An arginine projecting from a loop, beside a proline, marked one end of the binding site on the target, a bacterial methylated-DNA--protein-cysteine methyltransferase. The rest of the site included a glycine-rich helix and a glycine-rich loop. The binder was a helical minibinder of 66 residues. All structures and outcomes reported here were computed, and remain plausible predictions without experimental verification.

Target sequence: MYARIVTRIIESPVGPLHAGVTDPEKGGEVPGLCLLEFDSRPRLSQEKHDLERLLRCRLESEGDYETATPATDLLDDTQRQLAEYFAGNRKEFDINLTLPGTEHQERVWAELIQLPFGETISYEELSRRVGSSPRAVGGANGANRVPIIVPCHRVIAKDGTLGGFGGGLDTKRKLLEHEGALPAELFAS

Starting binder sequence: EEELTKEELEEALKLEDIFLYASEDELAKLEESQFYEIMEALNDFEESVNKKTYEKLKEVINKYMQ

A model of the two together, with the target as the first chain:
Amino acid sequence: MYARIVTRIIESPVGPLHAGVTDPEKGGEVPGLCLLEFDSRPRLSQEKHDLERLLRCRLESEGDYETATPATDLLDDTQRQLAEYFAGNRKEFDINLTLPGTEHQERVWAELIQLPFGETISYEELSRRVGSSPRAVGGANGANRVPIIVPCHRVIAKDGTLGGFGGGLDTKRKLLEHEGALPAELFAS
Amino acid sequence: EEELTKEELEEALKLEDIFLYASEDELAKLEESQFYEIMEALNDFEESVNKKTYEKLKEVINKYMQ
Repeated sequence: MYARIVTRIIESPVGPLHAGVTDPEKGGEVPGLCLLEFDSRPRLSQEKHDLERLLRCRLESEGDYETATPATDLLDDTQRQLAEYFAGNRKEFDINLTLPGTEHQERVWAELIQLPFGETISYEELSRRVGSSPRAVGGANGANRVPIIVPCHRVIAKDGTLGGFGGGLDTKRKLLEHEGALPAELFAS
Repeated sequence: EEELTKEELEEALKLEDIFLYASEDELAKLEESQFYEIMEALNDFEESVNKKTYEKLKEVINKYMQ
């Protein structure tokens, strides 16, 4: 049971990111990151509404005078780890996640989390690992509400083209270039 | 203007939901080329929200996801 989802906008080299963490009502549960989405994504508002419905609580912006709580600590951790990632000083995230979805989506997202920094796999390989089809894993990959940390950008088409990405293919390319994961692009200017 | 109305934007998001939340069985019916055509239309819409990308998304979803 959650009292709210606490949100913050985190600046990044790929633009502003809307981060959201669950704020448990009382003891036993820990906060989980459930939203990390590009400000530019047209679906951002829909994703926020979907989270409110799925988690049965409201999103609330972090207040200017917010006292430190486990939820605000997780937002601070997320911001710090993202800064380390973009600075080239972090290749793995250590952040608790709350990823509500269908059973199939949860299987796909769990497999995405295992993909190493700097590596890519195809939709076909992802589907083989999950026990699904390439098209179905593509759908679930696109439904991810926590890109970067749940690394949906590391899945590309078998012919080396980027496929799809909710933040736009320019952003996917930037993330993959940052990770050194793109095939060599000679004279790409 | 070339910007979407609120109604058109809401429709576009519902069209995206048809693909993003389709069942495994529904998506398995797509041919590979149809799947990538849908993904391209989604990418184009997400990159530039306007009437042209909305109409293309609508066309593609209606054509392959019906």

Each design added mutations to the best binder so far, termed the reference, and was compared with it.

With Phe35→Ala/Glu46→Asp, the binder was predicted to bind less avidly. Both positions lay in its third helix. Phe35 had rested against the target's Arg135 and Gly138, whereas alanine reached only Arg135. Asp46 kept the salt bridge to the target's Arg41 and the contact with Pro42, but packed less against the arginine. Lost packing at either position could have been responsible.

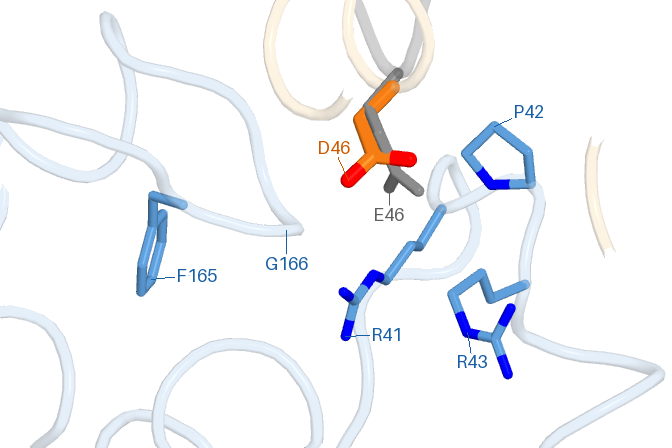
Glu46→Asp near the target's Arg41, Pro42 and Arg43, with the old side chain in gray, the new one in orange and target residues in blue. Throughout, dashed lines are the polar contacts of just the one model drawn; the text goes by what most predictions agree on, which may be fewer bonds.

In terms of predicted binding, Glu16→Ala/Glu46→Gln made the binder inferior to the reference. Glu16, in the first helix, had lain along the target's Arg43 and formed a salt bridge with it, while alanine only grazed it. Gln46 traded the salt bridge to the target's Arg41 for a hydrogen bond, and also reached Gly166 and the Phe165 backbone. The new contacts apparently did not offset the removal of acidic groups from a basic loop.

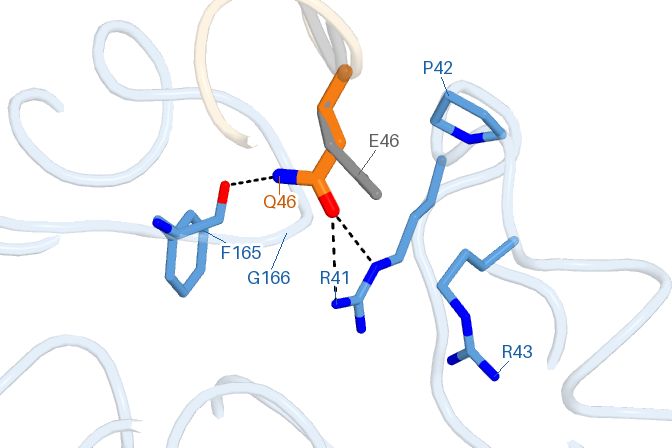
Glu46→Gln beside the target's Arg41, Pro42, Phe165 and Gly166.

Modelled binding after Phe45→Tyr/Glu46→Leu was weaker. Both original residues had touched the target's Pro42, and leucine could not reproduce the polar interaction of Glu46 with the target's Arg41. The complex was too uncertain for new contacts to be assigned.

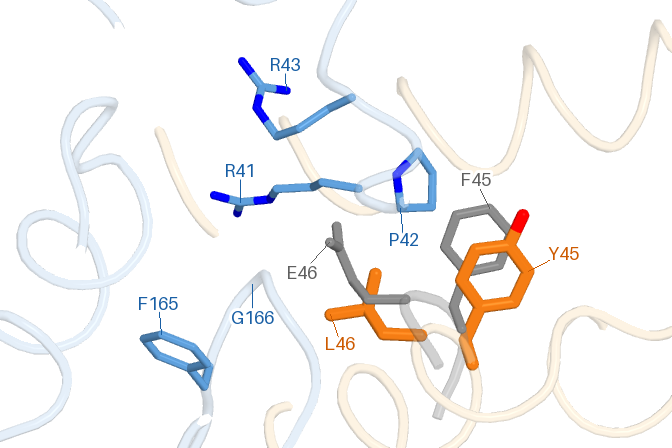
Glu46→Leu and Phe45→Tyr near the target's Arg41, Pro42 and Arg43.

With Ala28→Tyr/Met39→Thr, the binder was expected to hold the target less tightly. Ala28, in the second helix, had just brushed the target's Ser133, and Met39, in the third, had lain against the target's Tyr123 and Gly163. No reliable arrangement emerged. A short, branched threonine may have fallen short of that surface, or the bulky tyrosine may have crowded the interface.

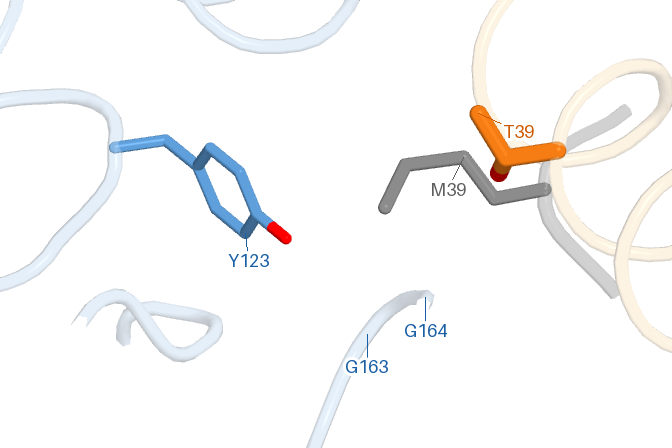
Met39→Thr facing the target's Tyr123, Gly163 and Gly164.

Phe35→Trp/Phe45→Arg presumably left the binder far inferior to the reference, and its placement could not be resolved. Tryptophan may have been too large for the space Phe35 occupied by the target's Arg135 and Gly138. Arg45 also replaced a nonpolar contact to the target's Pro42 with a positive charge near an already basic loop.

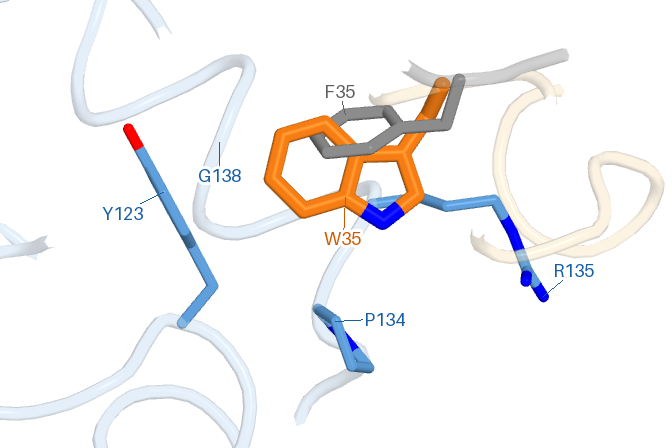
Phe35→Trp among the target's Tyr123, Pro134, Arg135 and Gly138.

Predicted binding after Glu16→Asp/Glu32→Arg was much weaker. Aspartate retained the charge of Glu16 but had less reach toward the target's Arg43. Glu32, in the third helix, had leaned on the target's Arg135, so an arginine there risked repulsion. Neither explanation could be checked, because the model gave no dependable complex.

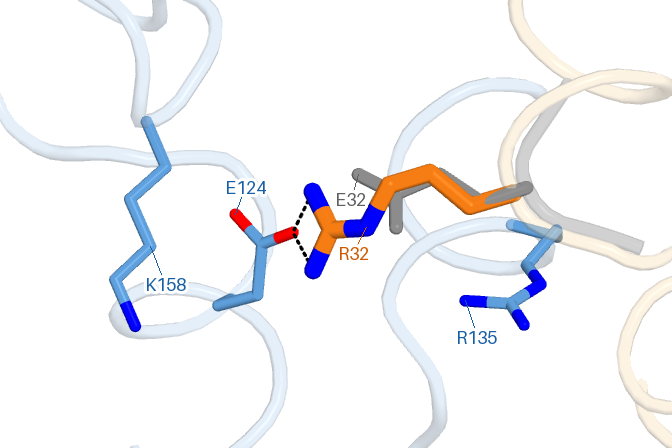
Glu32→Arg near the target's Glu124, Arg135 and Lys158.

With Glu16→Arg/Glu24→Lys, the binder was predicted to bind far less avidly. Glu24, in the second helix, had contacted the target's His104 and Ala136 and hydrogen-bonded to Ser132. The new contacts were undetermined, but both charge reversals plausibly caused repulsion, at position 16 from the target's Arg43 and at position 24 from its nearby Arg107.

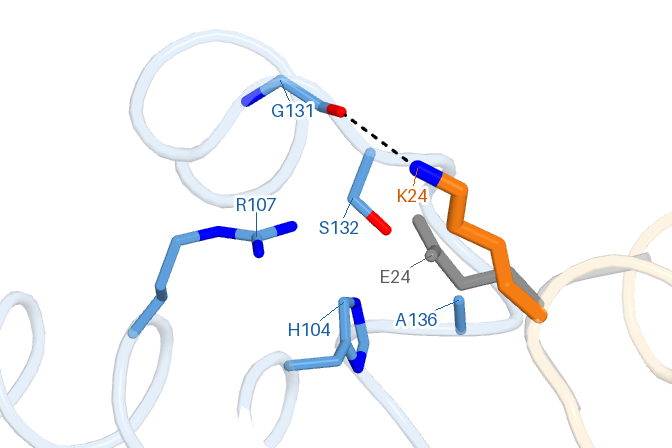
Glu24→Lys near the target's His104, Arg107, Ser132 and Ala136.

For computed binding, Asn43→Ile/Glu47→Met put the binder below the reference. From the binder's third helix, Asn43 had hydrogen-bonded to the target backbone at Gly163 and Phe165, and Glu47 to that at Leu169. The binding mode became uncertain. Glycine-rich loops expose polar backbone groups, which these hydrophobic side chains were probably unable to satisfy.

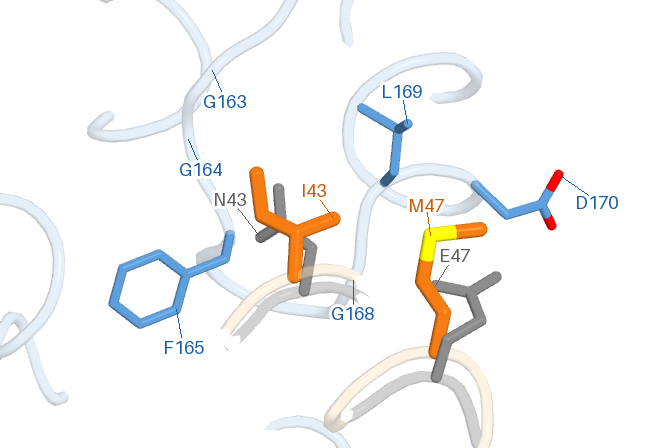
Asn43→Ile and Glu47→Met along the target's Gly163, Phe165, Gly168 and Leu169.

Expected binding after Leu13→Met/Glu47→Asn was about the same, and the reference was retained. Met13, in the first helix, preserved leucine's contacts with the target's Pro42 and Arg43, reached Gln46 and added a hydrogen bond from its own backbone to Arg43. Asn47 lost the bond to the target's Leu169 and only skimmed Gly168. Either gain and loss cancelled, or neither mattered much.

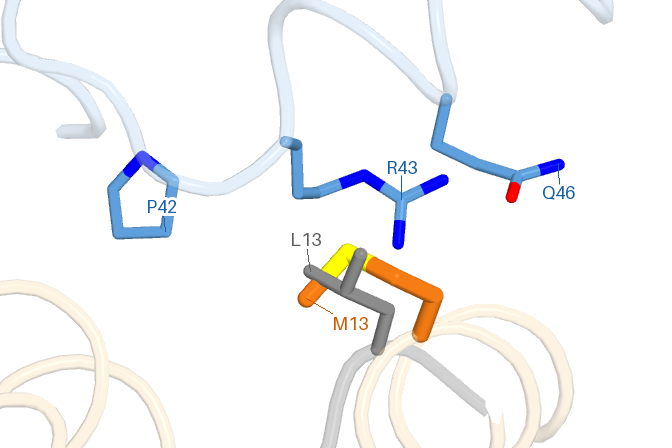
Leu13→Met beside the target's Pro42, Arg43 and Gln46.

With Tyr21→Asn/Glu37→Asp, the binder was predicted to bind more avidly, and this design became the reference. Tyr21, in the first helix, had pressed against the target's Gln105 and Ala143, whereas asparagine touched them only lightly. Position 37, in the third helix, made no persistent target contact before or after. A small polar residue may have suited position 21 better than a ring, although the contacts did not explain the gain or single out either mutation.

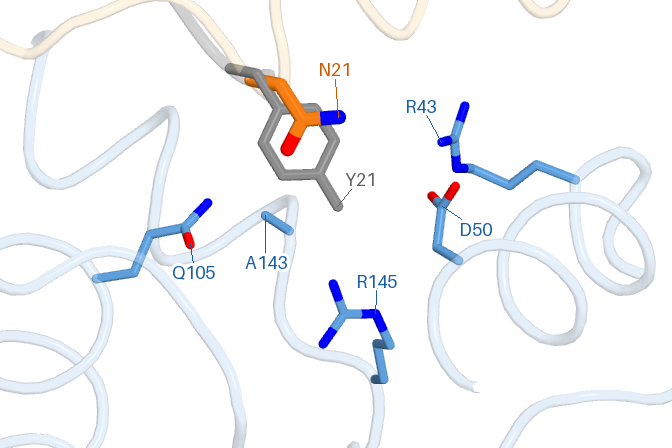
Tyr21→Asn near the target's Gln105 and Ala143.

Glu31→Lys/Tyr36→His presumably made the binder a far poorer partner than the new reference. Position 31, in the loop before the third helix, was in marginal contact with the target's Arg135 in both designs. His36 lost tyrosine's contact with the target's Ala157. The binder's Glu32, Phe35 and Met39 also lost contact with the target's Arg135, Gly138 and Tyr123, respectively. This suggested that the start of the helix had loosened, through the smaller ring, the added positive charge or both.

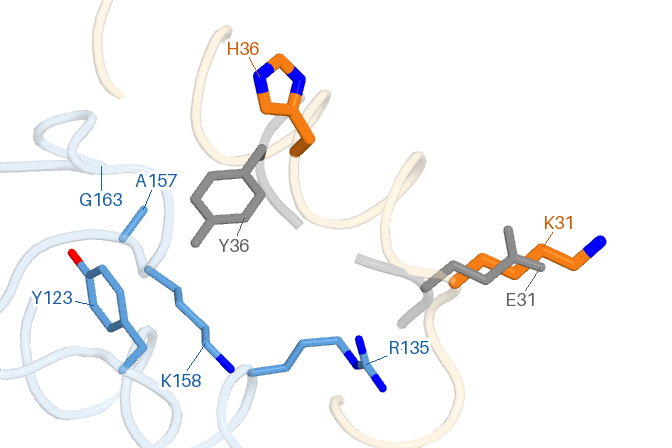
Tyr36→His and Glu31→Lys near the target's Tyr123, Arg135 and Ala157.

Modelled binding after Glu10→Lys/Ala22→Gly was much stronger, and both mutations were carried forward with Asn21 and Asp37 as the reference. Neither position 10, in the first helix, nor position 22, in the following loop, held a lasting target contact before or after. Elsewhere, however, the binder's Glu24 gained a salt bridge with the target's Arg107. Glycine may have let the loop turn so as to seat the second helix better, but a contribution from Lys10 could not be excluded.

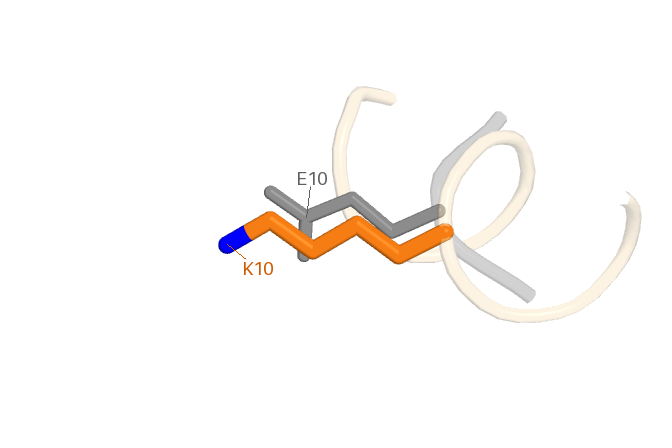
Glu10→Lys, with no target residue near enough to be drawn.

With Glu16→Lys/Phe35→Ile, the binder was expected to bind far less avidly, and no trustworthy complex was obtained. Lysine placed a positive charge where Glu16 had paired with the target's Arg43. Phe35 had by now contacted the target's Tyr123 as well as Arg135 and Gly138, a surface that branched isoleucine probably covered less well than a flat ring.

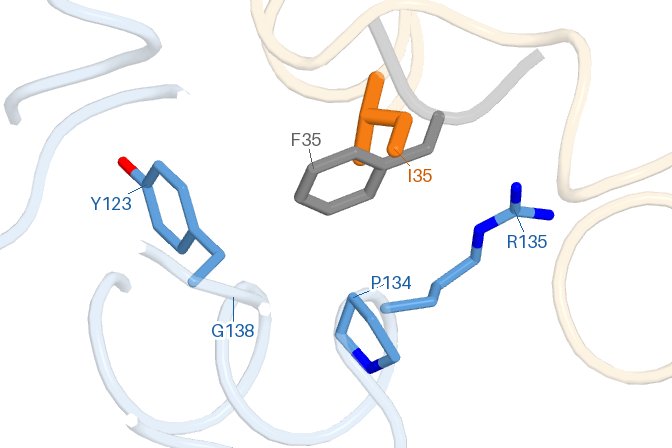
Phe35→Ile among the target's Tyr123, Pro134, Arg135 and Gly138.

In predicted binding, Phe45→Tyr/Glu46→Ser left the binder on par with the reference, which was kept. Tyr45 sat more fully against the target's Pro42 than phenylalanine had. Ser46 still touched that proline but lost the target's Arg41, while the binder's Leu13 gained contact with the target's Gln46. The Arg41 salt bridge therefore appeared dispensable in this setting. The earlier pairing of Tyr45 with Leu46 had fared worse, but against a different reference.

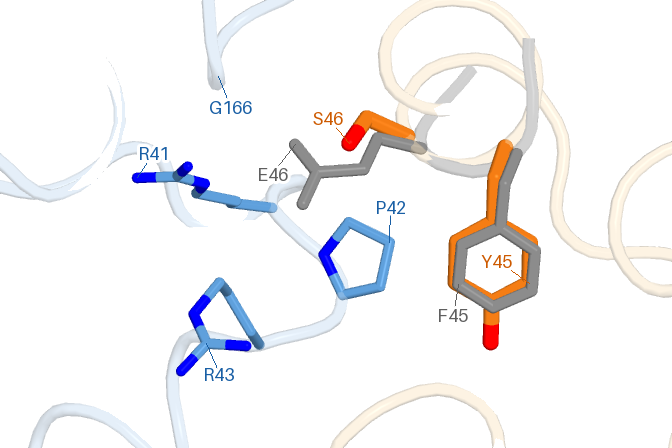
Glu46→Ser and Phe45→Tyr beside the target's Arg41 and Pro42.

Computed binding after Leu13→Tyr/Glu32→His was weaker. Tyr13 extended leucine's contact with the target's Arg43 to Pro42 and Gln46 and added hydrogen bonds. His32 removed an unfavorable approach to the target's Glu124, but gave up a salt bridge to Lys158 and most of the contact with Arg135. The losses at position 32 may have outweighed the gains, although the tyrosine was not tested alone.

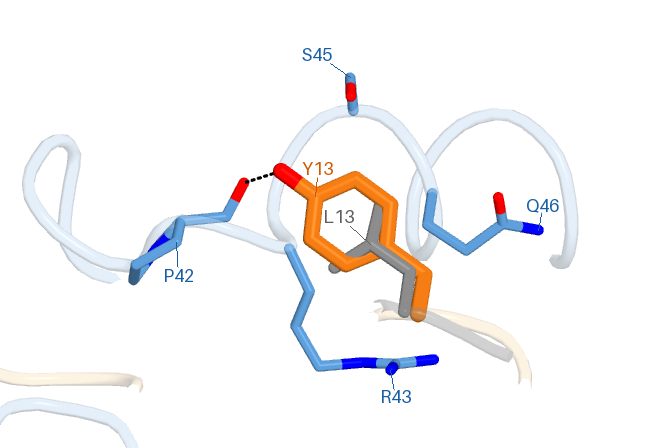
Leu13→Tyr beside the target's Pro42, Arg43 and Gln46.

The best design overall carried Glu10→Lys/Tyr21→Asn/Ala22→Gly/Glu37→Asp and was predicted to bind far better than the starting binder. Its interface was modelled with confidence, and included a hydrogen bond from Asn21 to the target's Gln105.

Final binder sequence: EEELTKEELKEALKLEDIFLNGSEDELAKLEESQFYDIMEALNDFEESVNKKTYEKLKEVINKYMQ

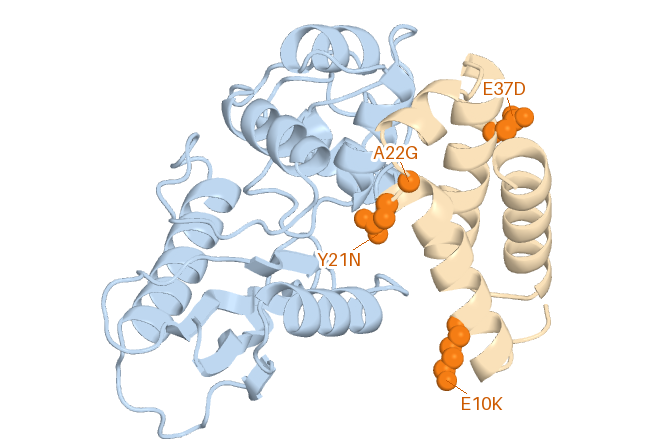
The whole final complex, with the target in pale blue, the binder in pale orange and side chains that differ from the start as orange spheres.

Taken together, the predictions favored acidic binder residues facing the target's basic ones: Glu16 and Asp17 at Arg43, Glu24 at Arg107, and Glu32 between Arg135 and Lys158. They also favored nonpolar cover for the target's glycine-rich helix and adjacent surface, supplied by the binder's Phe19, Leu20, Leu27, Phe35, Tyr36 and Met39. The binder's Asn43 provided a polar partner for the exposed backbone of the glycine-rich loop. Asparagine at binder position 21 and glycine at 22 accompanied the gains, while positions 13, 45, 46 and 47 tolerated some substitutions.

The predictions disfavored designs that replaced Glu16, put positive charge at binder positions 24, 31, 32 or 45, exchanged Phe35 for a smaller or larger residue, or made positions 43 and 47 hydrophobic. Because every mutation was made in a pair, these preferences remained inferences, and Asp17, Phe19, Leu20 and Leu27 were supported by their modelled contacts alone.